User: How does this starting minibinder sit on the flagellar export chaperone FliS?

Target: MYNASQIYQTNAVQTASPQELSLMLYNGCLKFIKLASRALEEKNIEQKHIHLVKAQAIITQFRITLDMDIPISKDLDALYMFINEKLIEANTTNNQETLALAEDLVRELRDTWKTMMTGTVTV

Binder: MKLSPEERKKAKEELAAASKMLRRSLAELDESGDGDDEESRREAKTAIRKLLRLFFILGLVQIFKGGFDIEKLAEELDDDFYSELKEAFPEYFQ

Computed backbone of the complex, before any changes:
Amino acid sequence: MYNASQIYQTNAVQTASPQELSLMLYNGCLKFIKLASRALEEKNIEQKHIHLVKAQAIITQFRITLDMDIPISKDLDALYMFINEKLIEANTTNNQETLALAEDLVRELRDTWKTMMTGTVTV
Amino acid sequence: MKLSPEERKKAKEELAAASKMLRRSLAELDESGDGDDEESRREAKTAIRKLLRLFFILGLVQIFKGGFDIEKLAEELDDDFYSELKEAFPEYFQ
């Protein structure tokens, strides 16, 4: 994945950089959620908290950057808010299933974003 | 992107339907709490796919208006991820 991102950055910096950055942030968010899940399995509450705070910070960055004058931004904001609420809930309850739900939704965002970047588009 | 008036109308109708599917499925997931609500989870993921695909078809590439402030994230990111971002997108770090 990172090798492909480096290739795309080199070839399309000005027009694709925000899209490639978004993909890398989604990947980072998934990384921190997976690390939190592992920490939770190991009962390392301190590391779980640290990783979940980082995942939430990435989602918050997506929220505050949205152009709310675009109609789809309202739907994305609702989705990001839901994800952060589930990350907070998982953090306070140590519930693995709640964390898995958040992970699943972030993975779908990441996978779809990657697909659209590589040119698979439905008209 | 140059869609015909009819294609633009259809895309807007599909967006409204996907928006409704997203809002309903998220509400159902929140209400079930402890459920293996596989149908609502599947519906939410389907809505995500439809919304993002329509986003690209409709040419809404500027959804993130100012770009990301990665330096503002610095306190919350680990050194490895920060280094990866800096190597990949040096233009965002000066």

Model: The structures and binding effects here are computed predictions, not measurements. I label target residues as such; the rest are the binder's.

Helices 1 and 2 cover target L79, F82 and W113, with salt bridges alongside. The next loop pairs its backbone with target T65 and D67, and helices 3 and 4 cover target M24, L25 and I58.

User: Does G35D make this binder stickier?

Model: No, it is predicted to be about equally sticky. This loop position gains a contact with target E97, to no evident benefit. The starting design remains the current lead.

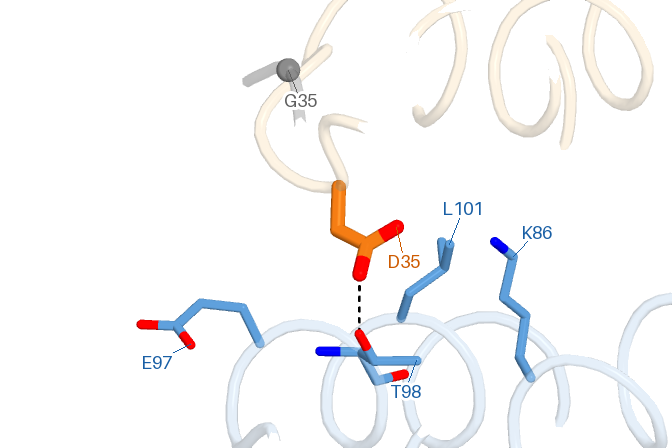
G35D near target K86, E97, T98 and L101, with the old binder overlaid on the new pose (old side chain gray, new orange, target blue). Only one of the repeated predictions is pictured each time, with dashes for its possible hydrogen bonds; the text goes by what most predictions agree on, which may be fewer bonds.

User: What is the impact of F56A?

Model: Predicted binding strength is unaffected, so it is not kept. The helix 2 ring rests on target W113 and M116, whereas alanine only grazes the latter. I63 picks up target W113, perhaps compensating.

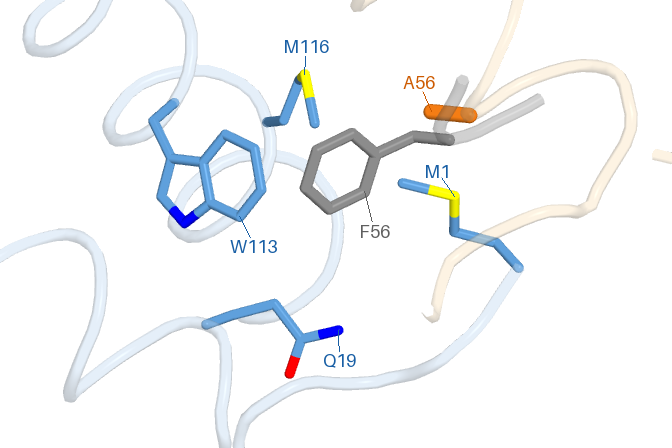
F56A near target Q19, W113 and M116.

User: Should I expect L22F, F56E and E84D to boost binding?

Model: No, expect a large decline. F22 keeps leucine's partners and D84 gains a salt bridge to target K31, but E56 loses target W113. Charge in that hydrophobic patch may be costly, though the trial isolates no mutation.

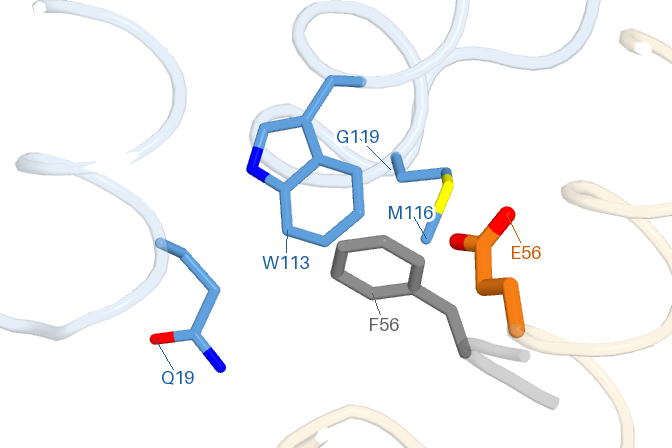
F56E near target Q19, W113 and M116.

User: Does D69G make the binder stickier?

Model: Yes, it is predicted to be stickier and becomes the current lead. Either residue only skims target Q61, but neighboring F68 now makes a backbone hydrogen bond to that glutamine, and I70 leans against it. Glycine's flexibility may let the loop settle better, although F68 leaves target L21 and L25.

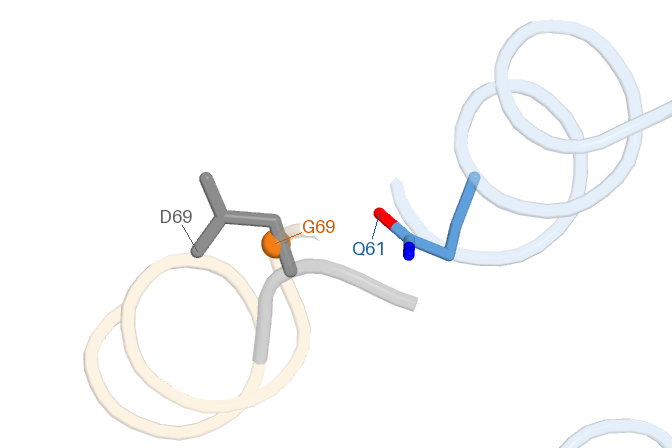
D69G beside target Q61.

User: How do R41K, F55Q and L60G affect binding?

Model: Predicted binding strength increases, and all three join the current lead. On helix 2, K41 keeps the salt bridge to target D104, while Q55 trades target W113 for target I70. Loop residue 60 releases that isoleucine, and V61 reaches target Q19. The loop may fit better, but no single mutation can take the credit.

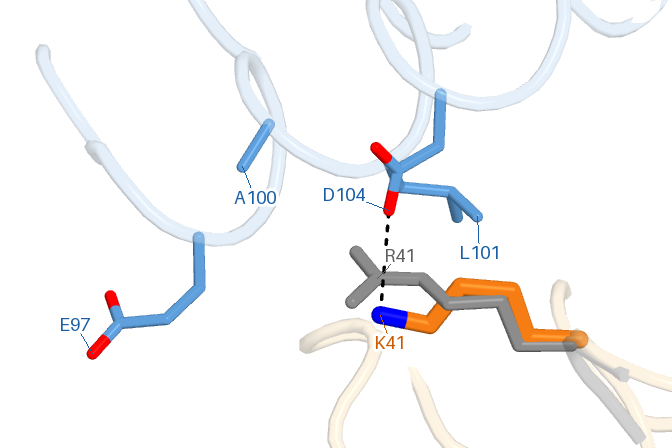
R41K near target E97, L101 and D104.

User: Is a boost likely from M1N?

Model: No, expect no change. Neither residue at the binder's N-terminus holds a lasting target contact.

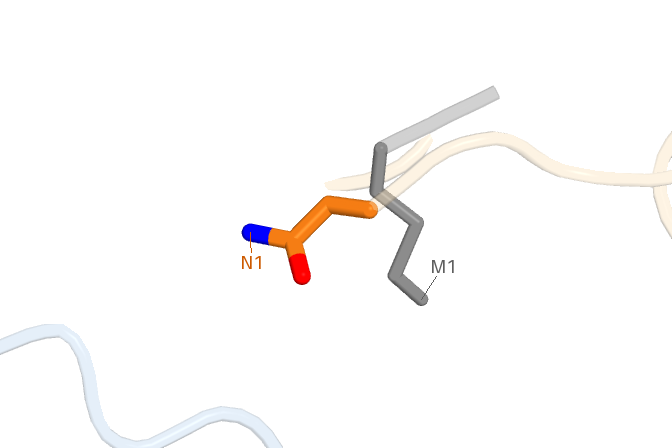
M1N, with no target residue close enough to draw.

User: Is the binder stickier with I70G?

Model: No, it is predicted to be less sticky. On helix 3, isoleucine nestles against target L21, L25 and Q61. Glycine loses all three, probably leaving hydrophobic surface uncovered.

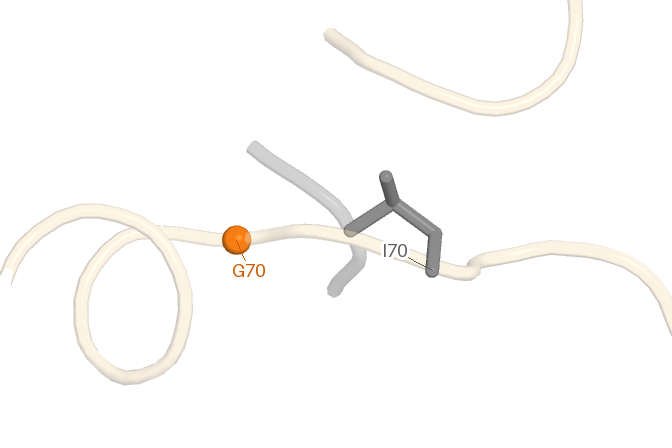
I70G, with the old binder overlaid on the new pose and no target residue in range.

User: Identify the impact of G35D, F68E and D80E.

Model: Modelled binding strength is unaffected. Unlike glycine, D35 forms a salt bridge with target K86, but nearby target E89 may repel it. E80 hardly reaches the target, and E68 keeps the backbone bond to target Q61, suggesting the ring is dispensable. None is kept.

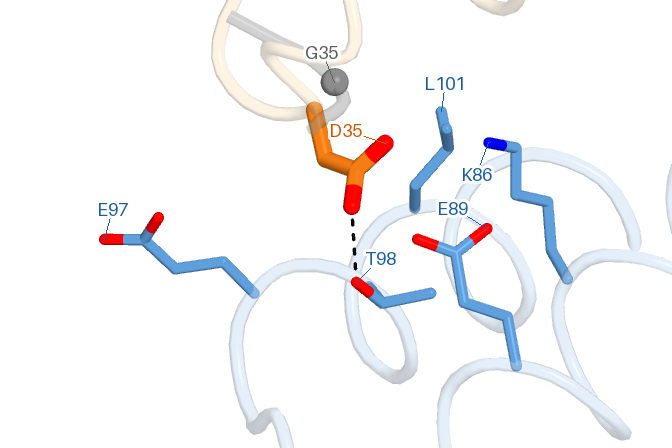
G35D among target K86, E89, E97, T98 and L101.

User: Should G35D alone boost the current lead?

Model: No, expect no change. A glancing contact with target L101 gives way to one with target E97, and the salt bridge does not recur.

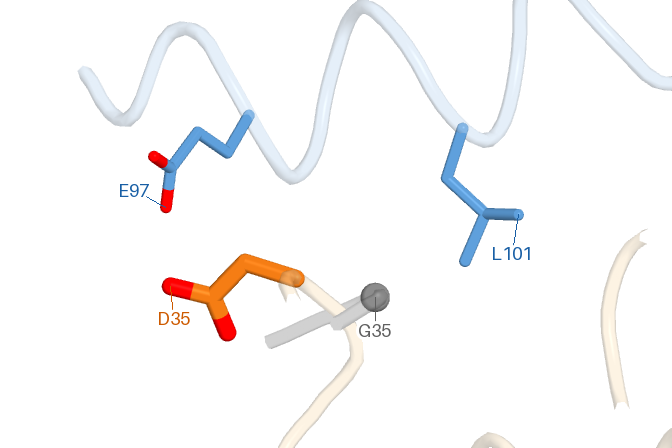
G35D near target E97 and L101.

User: Do G35D, Q62N and D80E make it stickier?

Model: No, it is about equally sticky in the predictions. Loop residue 62, previously in faint contact, hydrogen-bonds to target Q19, which may merely replace a bond to water. D35 and E80 make little or no contact.

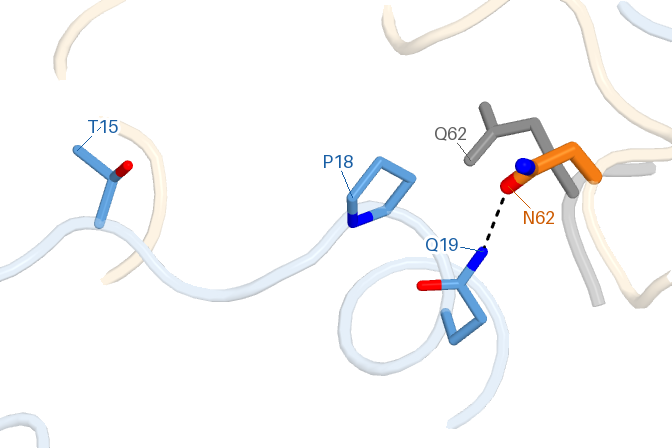
Q62N near target T15, P18 and Q19.

User: What does S19K do to binding?

Model: Computed binding strength is unaffected. On helix 1, serine's hydrogen bond to target D75 becomes a salt bridge, but R23 loses its own bridge to that aspartate. The two changes may cancel.

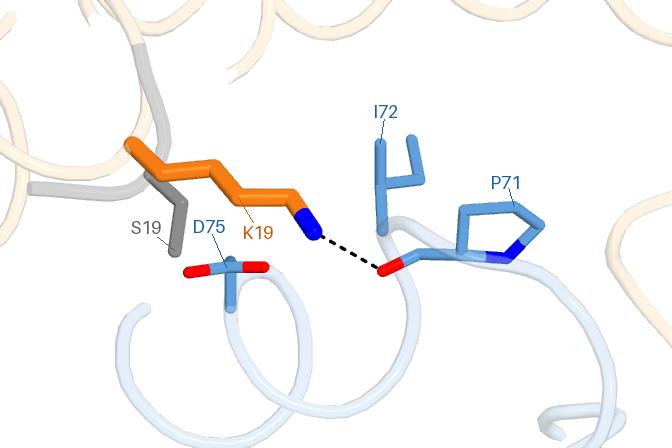
S19K near target P71, I72 and D75.

User: Should I expect a boost from E84A?

Model: No, expect no change. Both side chains on helix 4 only brush target M24, so there seems little to lose.

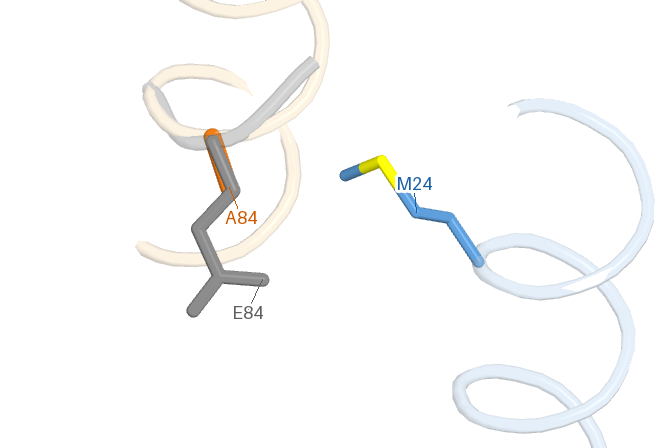
E84A beside target M24.

User: Does L52E make it stickier?

Model: No, it is modelled as less sticky. This helix 2 leucine sits against target L76, T112 and W113. Glutamate loses the first and hydrogen-bonds to target Y26, probably too little repayment for burying a charge. I63 also loses its backbone bond to target D67.

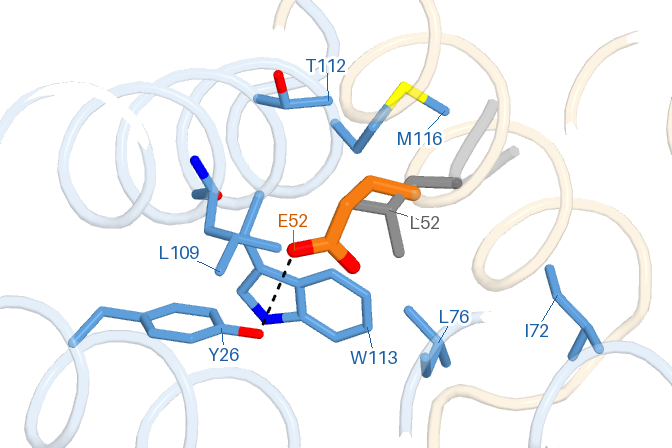
L52E among target Y26, L76, L109, T112 and W113.

User: What is the effect of L26M, I57F and K65Y?

Model: Predicted binding strength decreases. M26 keeps target L79 and F82, and residue 57 shifts from target V123 to target M116. Y65 loses lysine's backbone pairing with target T65 and contact with target D67, a plausible cause that the trial does not isolate.

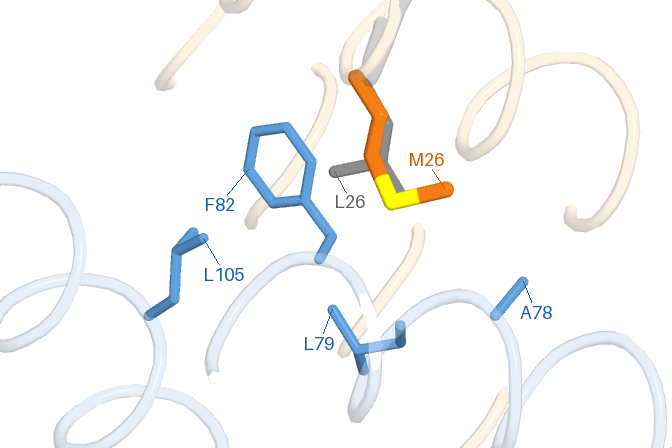
L26M near target A78, L79, F82 and L105.

User: Is D36S likely to boost binding?

Model: No, expect no change. This loop position has no stable target partner before or after.

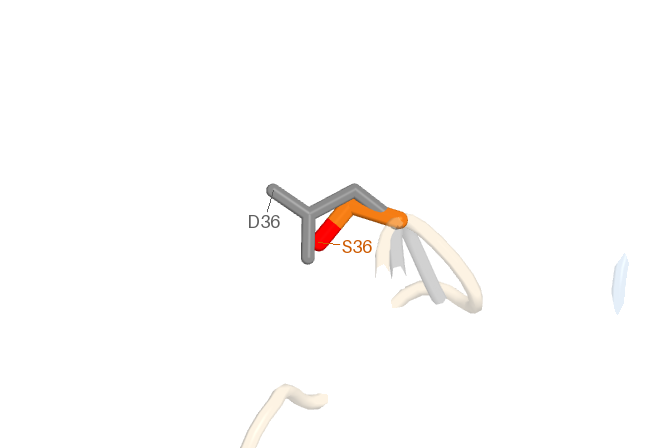
D36S, with no target residue near enough to show.

User: Does E76F make the binder stickier?

Model: No, it is predicted to be about as sticky. Glutamate on helix 3 scarcely meets the target, while the ring lies on target V53, K54 and A57. However, I70 loses target L25, possibly offsetting the gain.

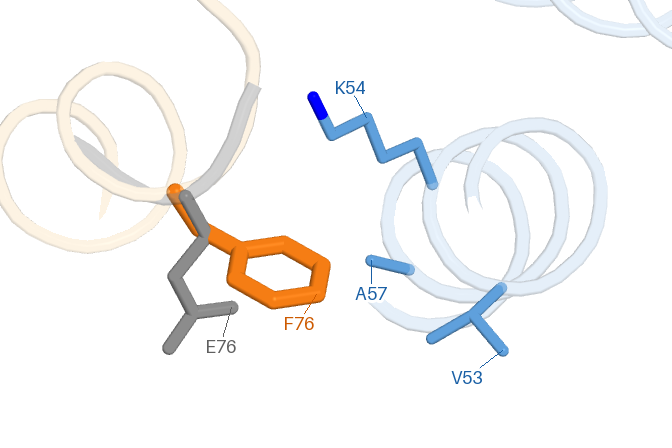
E76F near target V53, K54 and A57.

User: Identify the impact of K45R, L73E and E91Q.

Model: Computed binding strength decreases. R45 adds a salt bridge to target D104 as K41 loses one, and residue 91 stays out of contact. On helix 3, E73 gives up leucine's hydrophobic contacts with target A57 and I58, the likeliest cause, though it is not tested alone.

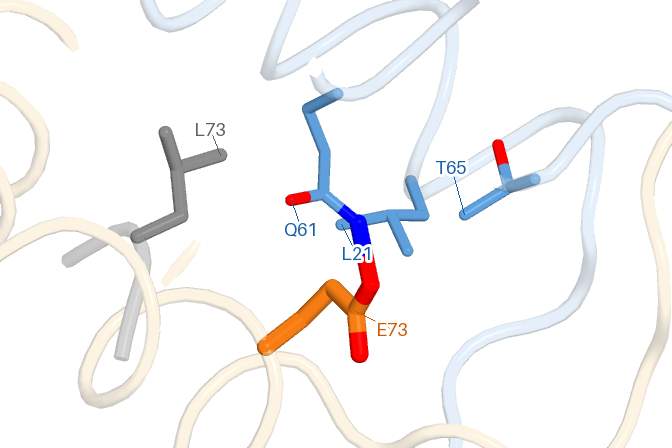
L73E near target L21, Q61 and T65, with the old binder overlaid on the new pose.

User: Should D30Y, R53V and I57F boost binding?

Model: No, expect no change. Y30 keeps target F82 but loses the salt bridge to target K86. On helix 2, V53 loosens contact with target M116, while F57 adds target V121. Gains and losses may balance.

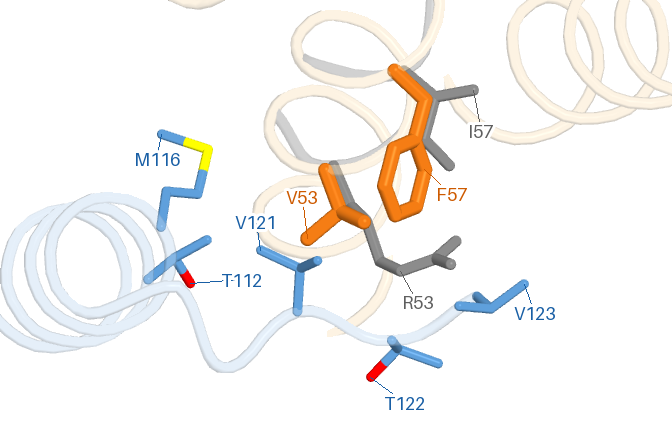
R53V and I57F near target T112, M116, V121, T122 and V123.

User: Do L22I, L26F and L73K make it stickier?

Model: No, it is predicted to be far less sticky. L22 and L26 on helix 1 share target L79, and L73 covers target A57 and I58. The variant cannot be placed reliably, so contacts cannot explain the result. Disturbing two hydrophobic patches at once is one possibility.

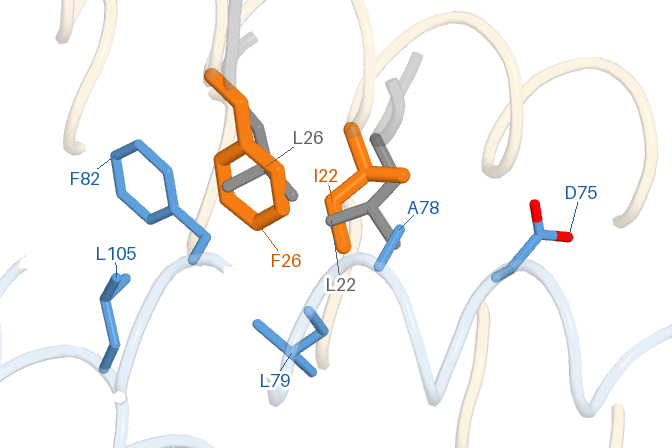
L26F and L22I with target D75, A78, L79, F82 and L105.

User: Which design is best overall?

Model: The current lead, carrying R41K, F55Q, L60G and D69G, is predicted to bind far better than the start, with a confidently modelled interface.

Its sequence: MKLSPEERKKAKEELAAASKMLRRSLAELDESGDGDDEESKREAKTAIRKLLRLQFILGGVQIFKGGFGIEKLAEELDDDFYSELKEAFPEYFQ

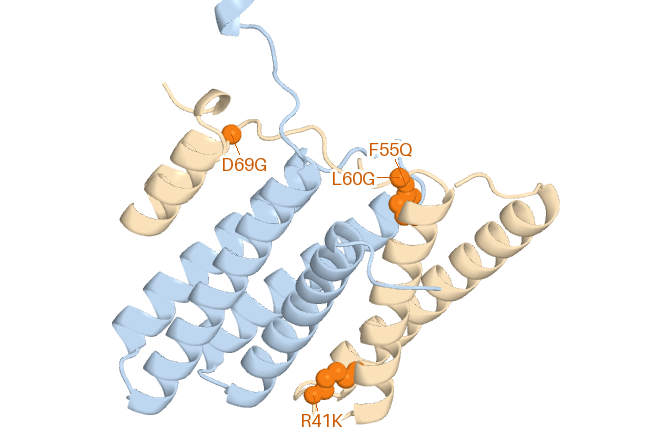
The final complex, with the target pale blue, the binder pale orange and mutated side chains as orange spheres.

User: What does this target want from a binder?

Model: The predictions favor hydrophobic side chains on two surfaces. L22, L26, I48 and L52 cover the region around target L79, F82 and W113, while I70, L73, L77 and F81 cover that around target L25, F32 and I58. Single mutations support I70 and L52 most directly.

Between these surfaces, the favored loop has aromatic F64, backbone pairing through I63 and K65, and glycine at 69. K41, Q55 and G60 are supported only as a set. Around the edges, R23, K41 and R49 meet the target's acidic residues, and D30 and D78 meet its lysines, though extra polar contacts bring no clear predicted gain.

The predictions argue against putting an acid at 52 or stripping the side chain from 70 and, less certainly, against charging 73 or breaking the loop's backbone pairing.